# Side-chain preferences of a minibinder against a fish fatty-acid binding protein

An arginine stands out among the aromatic and aliphatic side chains of this binding site, placing a positive charge in largely nonpolar surroundings. It belongs to the target, a protein from Percomorphaceae fish that contains a cytosolic fatty-acid binding domain.

Target sequence: MAFAGKYQLETQTNYEEFLEAIGLQTAKTEHKVVTEVVQDGDNFTWTQSIPGWSWTTSFTLNKECEMESMKGEKFKGTATIDNEKLSLKFPEYFFTAEIVNDKLEMTCVTPGENSVTFKRVSGRI

Starting 64-residue minibinder: SMSPEAERELEDFLREVAQFQGFEYLADIRAILELQMEGKSPEEQAAIVREARREVRRHVAARQ

Predicted complex (target, then binder):
């Protein structure tokens, strides 16, 4: 399972810019987010945690999902893997994840001319 | 620490974000709001969550 494992955030770029681009007020934090990925065939369970709190998201590769924007607009999204890179399009950004040098590398890219590329690198623990 | 009411409102907000905008930064949102809530009354803590929710909704409605 290429993505399966537990990872701790090491570095990130454009974090504050990205939060601003999606409508969130920024602040510096000193938390180290831990990401745990469980992969069972095409089924992913993606858990993120900080001390005292966690959140789990599950999705299935190549399964078209109907998503809805906060304005009530319907969108379709599908999680796919091409060339060992996981991709998922959300309404506000394009998400990718891949393993590079045994670390989990994640990006979120906002659309448009003034695109923000938020990158996060997490090492195995 | 966070009041029970603020906790419920934050979980509802995070669920909305996860459903509509994705999951990667939910922990970050939580940590940021926890910092803003330090030293606040239960009413102020809940108001912090409601304002964050309104800001995200306004941003989505404005659509860039």
């Amino acid at each position: 399972m290429a993505f399966a494992g537990k990872y701790q955030l090491e570095t990130q770029t454009n974090y504050e810019e990205f939060l601003e681009a999606i409508g969130l007020q920024t602040a510096k934090t000193e938390h180290k987010v831990v990401t745990e990925v469980v992969q069972d065939g095409d089924n992913f369970t993606w858990t993120q945690s900080i001390p005292g709190w966690s959140w789990t998201t599950s999705f299935t590769l190549n399964k078209e999902c109907e998503m809805e924007s906060m304005k009530g607009e319907k969108f379709k999204g599908t999680a796919t893997i091409d060339n060992e890179k996981l991709s998922l399009k959300f309404p506000e950004y394009f998400f990718t994840a891949e393993i590079v040098n045994d670390k989990l590398e994640m990006t979120c890219v906002t659309p448009g001319e003034n695109s923000v590329t938020f990158k996060r690198v997490s090492g195995r623990i | 620490s966070m009041s029970p009411e603020a906790e419920r409102e934050l979980e509802d907000f995070l669920r909305e974000v996860a459903q509509f905008q994705g999951f990667e930064y939910l922990a970050d949102i939580r940590a940021i709001l926890e910092l803003q809530m330090e030293g606040k009354s239960p009413e102020e803590q809940a108001a912090i969550v409601r304002e964050a929710r309104r800001e995200v909704r306004r941003h989505v409605a404005a659509r860039q």

Every structure and binding outcome described here was computed rather than measured. Each round mutated one binder residue in the baseline, meaning the best design up to that point.

## 1. E24→K

Binder E24, in the loop between helices 1 and 2, formed a salt bridge with target R120, hydrogen-bonded to Q48 and lay against F95 and M106. With E24→K, the binder was predicted to hold the target far less firmly. The variant could not be placed reliably, perhaps because a long, positive side chain is unwelcome beside target R120.

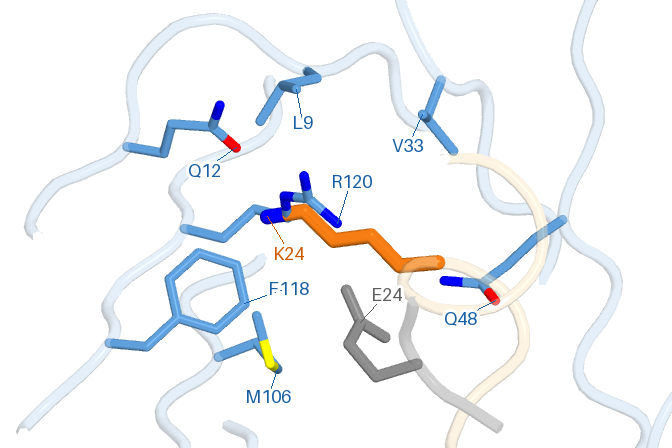
E24→K laid onto the baseline pose near target Q48, M106 and R120, with the old side chain gray, the new one orange and target residues blue. Each close-up shows one of several predicted models, with close polar atoms joined by dashes; some don't hold up in repeat predictions, and the text doesn't count them.

## 2. V56→H

In helix 3, binder V56 touched target L24 and M70. The V56→H variant seemed, in the model, to bind about as strongly as the baseline. Histidine kept only the L24 contact, while binder H59 gained a hydrogen bond to target E92, suggesting that small losses and gains balanced.

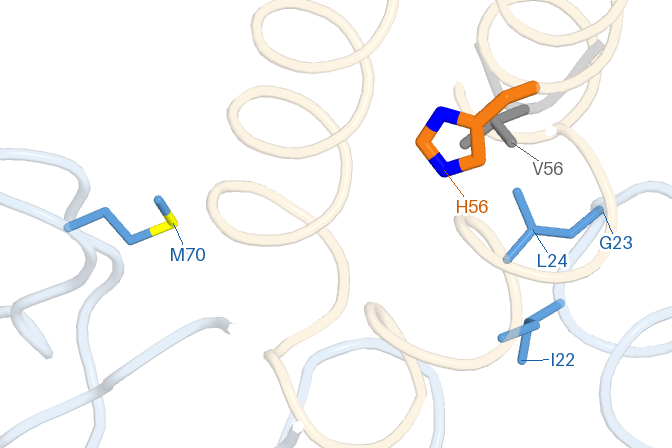
V56→H beside target L24 and M70.

## 3. Q21→V

Binder Q21, in helix 1, rested against target E92 and made a backbone hydrogen bond to Y93. The prediction flagged Q21→V as possibly neutral for affinity. Valine instead met target F18 and I22, nonpolar contacts that may have offset the loss of binder E24's salt bridge.

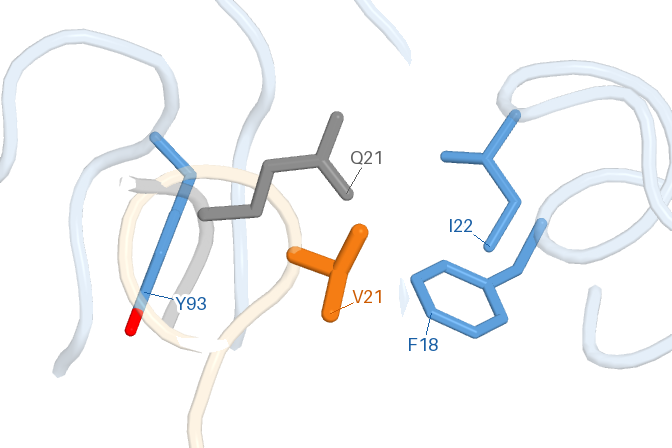
Q21→V near target F18, I22 and Y93, with the old binder laid onto the new pose.

## 4. D28→Q

From helix 2, binder D28 hydrogen-bonded to target Y15 and H31 and paired with the charge of R120. The binder with D28→Q was expected to bind far less avidly than the baseline. No dependable pose emerged. Glutamine is longer and uncharged, and probably could not sustain this polar network.

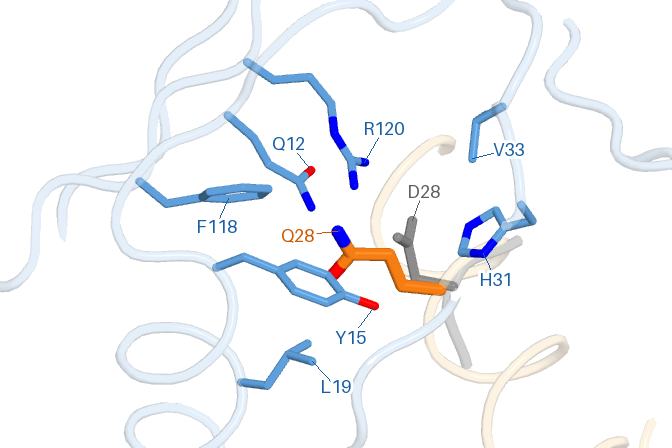
D28→Q laid onto the baseline pose near target Y15, H31 and R120.

## 5. E55→D

Binder E55, in helix 3, only grazed target G23 and Q25. Checked computationally, E55→D appeared to make little difference. Aspartate still brushed G23, and shortening so peripheral a side chain presumably cost little.

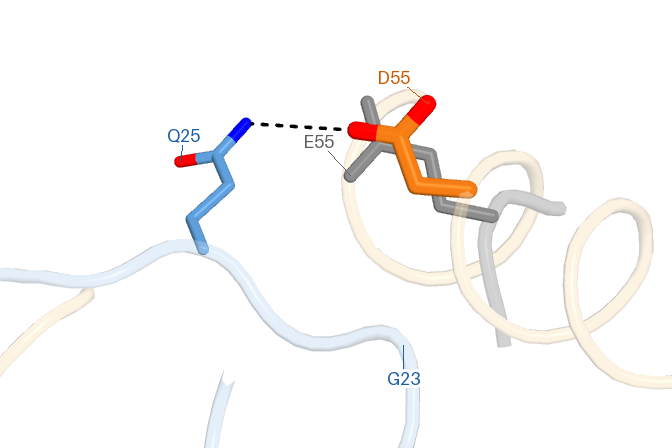
E55→D beside target G23 and Q25.

## 6. E24→A

The baseline was still the starting design, with binder E24 engaging target Q48, F95, M106 and R120. With E24→A, the binder was predicted to hold the target more firmly, and this became the baseline. Alanine lay against target Y93 and F95, and its backbone hydrogen-bonded to Q48 and Y93. The lost salt bridge may never have repaid the cost of stripping water from glutamate, particularly with binder D28 already paired to target R120.

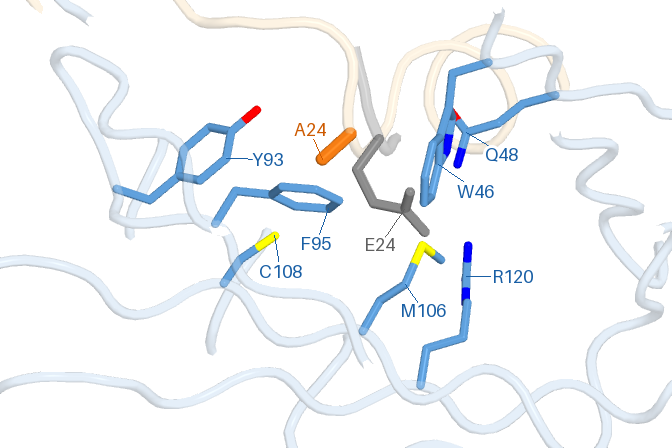
E24→A among target Q48, Y93, F95 and R120.

## 7. Y25→L

The next binder loop residue, Y25, contacted target F18, I22, L24 and Y93. In the model, the Y25→L variant seemed to bind far more strongly than the baseline, and the mutation was carried forward with E24→A. Leucine settled against target F18 and F118. The backbone hydrogen bond to target Y93 passed from binder Q21 to G22, and Q21 gained one to the backbone of target E92. A smaller, wholly nonpolar side chain plausibly let the loop seat better.

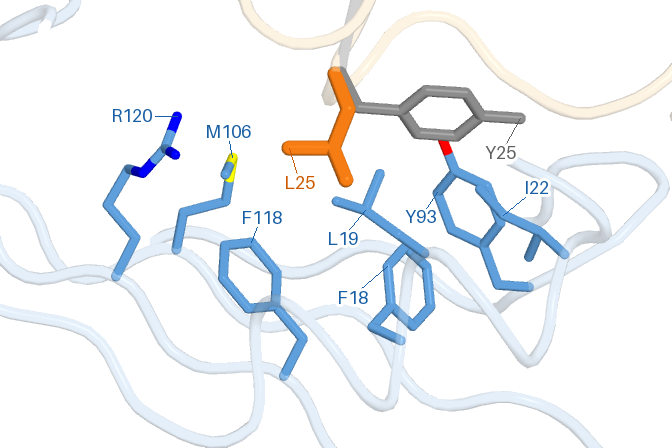
Y25→L among target F18, I22, Y93 and F118.

## 8. R30→V

Binder R30, in helix 2, lay along target I50 and W53. The prediction flagged R30→V for a possible large loss of affinity. Valine touched the same pair, although the hydrogen bond from binder E11 to target W53 disappeared, as did binder R15's contact with target W55. A short, branched residue may cover tryptophan less well, and valine also favors helices less than arginine does.

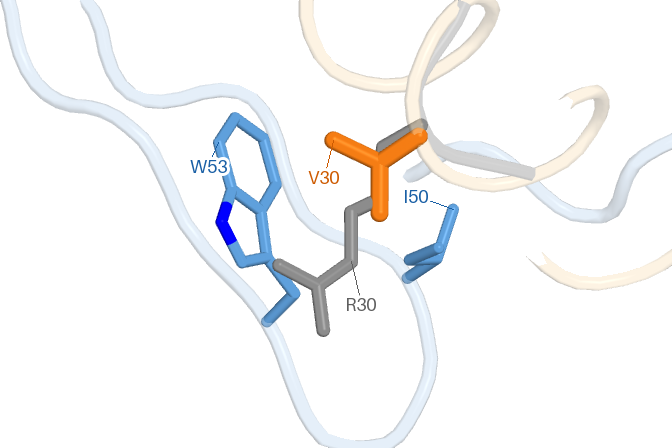
R30→V beside target I50 and W53.

## 9. E11→N

In helix 1, binder E11 hydrogen-bonded to target W53. The binder with E11→N was expected to bind about as avidly as the baseline. Asparagine merely skimmed target W53, W55 and K71. The bond therefore seemed dispensable, and its loss alone was unlikely to explain round 8.

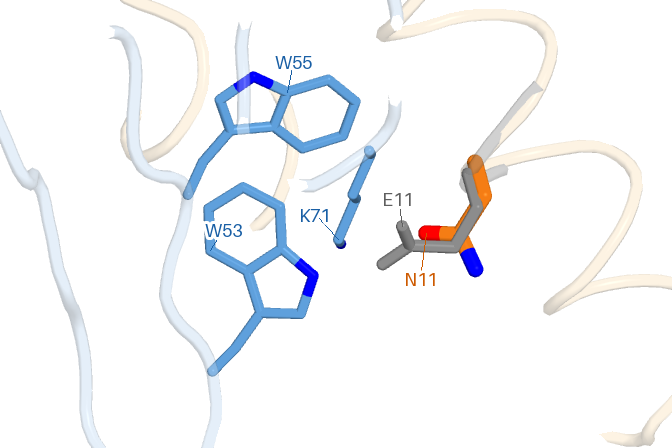
E11→N near target W53, W55 and K71.

## 10. V56→Y

In this baseline, binder V56 contacted only target L24. Checked computationally, V56→Y looked neither better nor worse. Tyrosine retained that contact, which, together with the histidine result, suggested room for a ring but no reward for one.

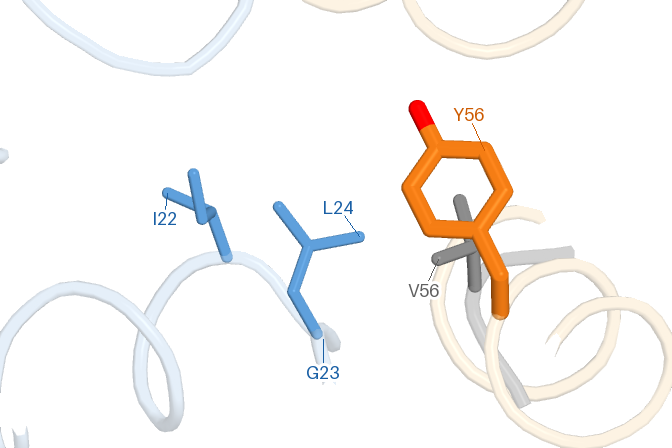
V56→Y beside target I22, G23 and L24.

## 11. R30→Y

Tyrosine next replaced binder R30, the neighbor of target I50 and W53. With R30→Y, the binder was predicted to hold the target less firmly. Both contacts persisted, but the backbones of binder G22 and A24 lost their hydrogen bonds to target Y93. The penalty was milder than with valine, so bulk may partly substitute for arginine's flexible reach or charge.

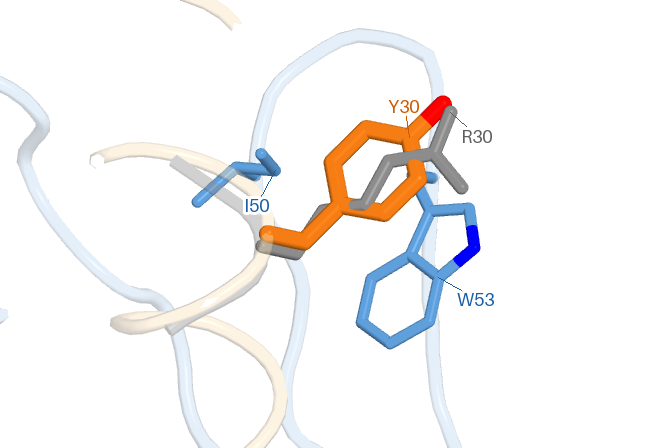
R30→Y beside target I50 and W53.

## 12. L26→F

Binder L26, early in helix 2, leaned on target W55. The modelled L26→F variant seemed to bind less strongly than the baseline. Phenylalanine still reached W55, but binder F20 lost contact with target E68 and S69, hinting that the ring displaced helix 1.

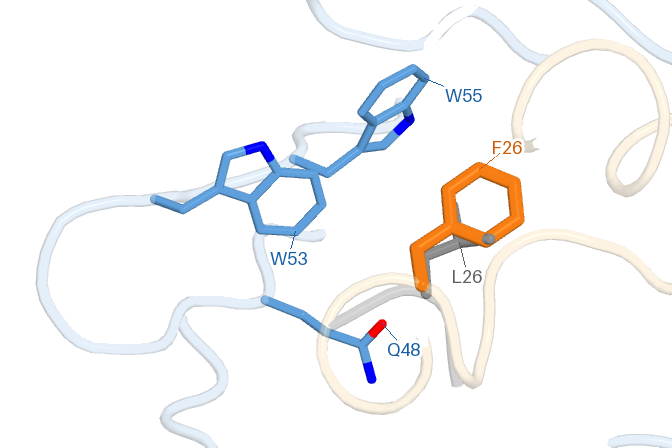
L26→F near target Q48, W53 and W55.

## 13. E55→N

This mutation removed the charge of binder E55, at the fringe of target G23 and Q25. The prediction flagged E55→N as possibly leaving affinity unchanged. Like aspartate, asparagine made only glancing contact with G23, so neither length nor charge appeared important here.

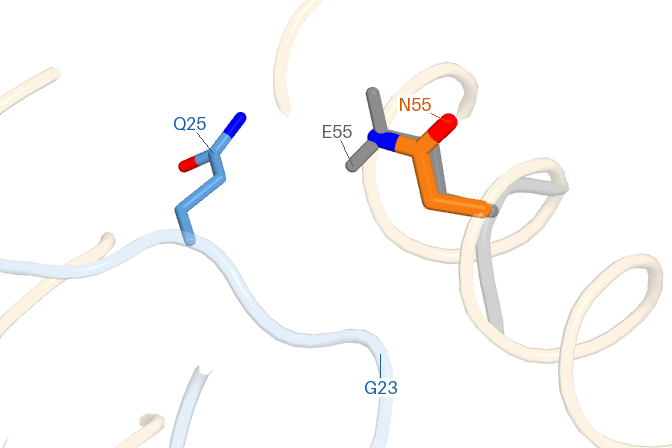
E55→N beside target G23 and Q25.

## 14. L14→F

In helix 1, binder L14 sat against target W53 and W55. The binder with L14→F was expected to bind far less avidly than the baseline. Phenylalanine touched both tryptophans, while backbone hydrogen bonds around binder Q21 and G22 rearranged. Crowding was a possible cause, but the contacts did not explain the size of the loss, since the same bonds shifted harmlessly in round 10.

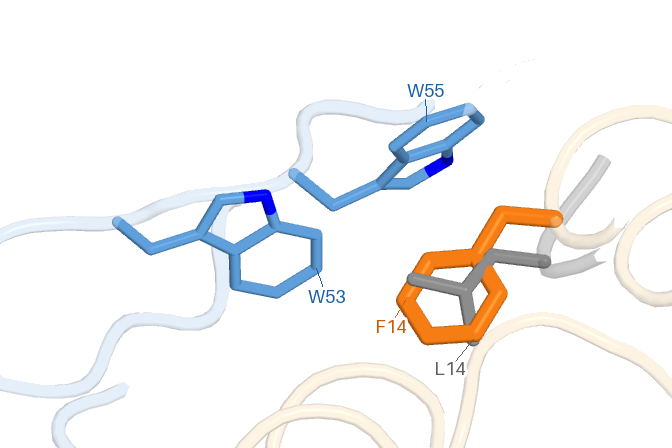
L14→F beside target W53 and W55.

## 15. A27→G

Binder A27, in helix 2, nestled against target V33 and Q48. Checked computationally, A27→G looked like a step down in binding. Glycine made a backbone hydrogen bond to Q48 but gave up the packing. Removing the methyl group probably left a gap and may have loosened the helix.

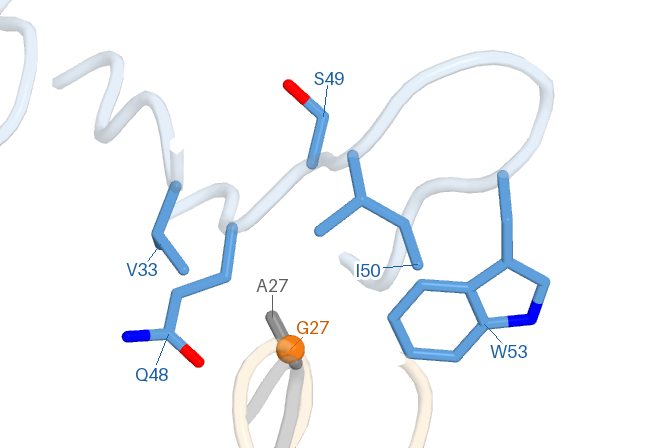
A27→G near target V33, Q48 and I50.

## 16. V60→R

Binder V60, in helix 3, touched target M70. With V60→R, the binder was predicted to hold the target about as firmly as before. Arginine found no lasting partner on the target, implying that the valine contact had contributed little.

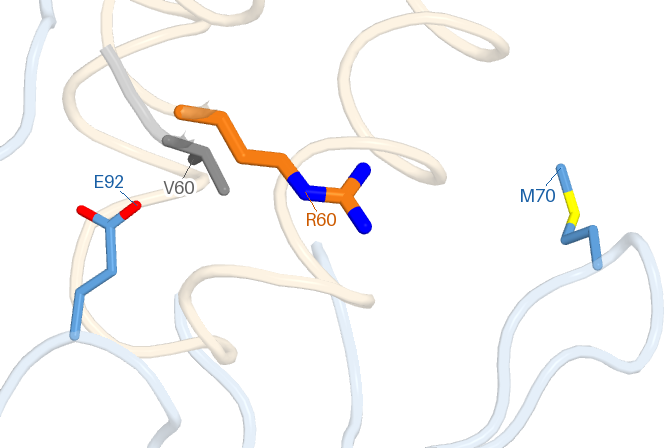
V60→R near target M70 and E92.

## The resulting design and the target's preferences

The best design was E24→A + Y25→L, which was predicted to bind far better than the start.

Final sequence: SMSPEAERELEDFLREVAQFQGFALLADIRAILELQMEGKSPEEQAAIVREARREVRRHVAARQ

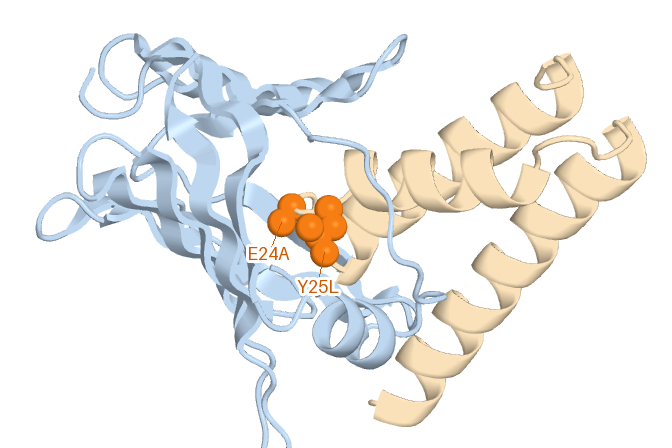
The whole final complex, with the target pale blue, the binder pale orange and the side chains of E24→A + Y25→L as orange spheres.

The predictions favored a nonpolar binder loop among the target's aromatic residues. Binder F23, which was never varied, lay against target W46, T57, F59 and F90. At binder position 24, alanine was preferred to glutamate, with lysine far behind, and at position 25 leucine was much preferred to tyrosine. Target R120 appeared best served by a single acidic partner, binder D28.

Around target W53 and W55, the predictions favored leucine at binder positions 14 and 26 and arginine at 30, with alanine at 27 fitting against nearby target V33. Binder positions 11, 21, 55, 56 and 60 tolerated the substitutions tried, without predicted benefit. The models argued against phenylalanine at binder position 14 or 26, a charged side chain at 24, glycine at 27, glutamine in place of the acid at 28, and valine or tyrosine at 30.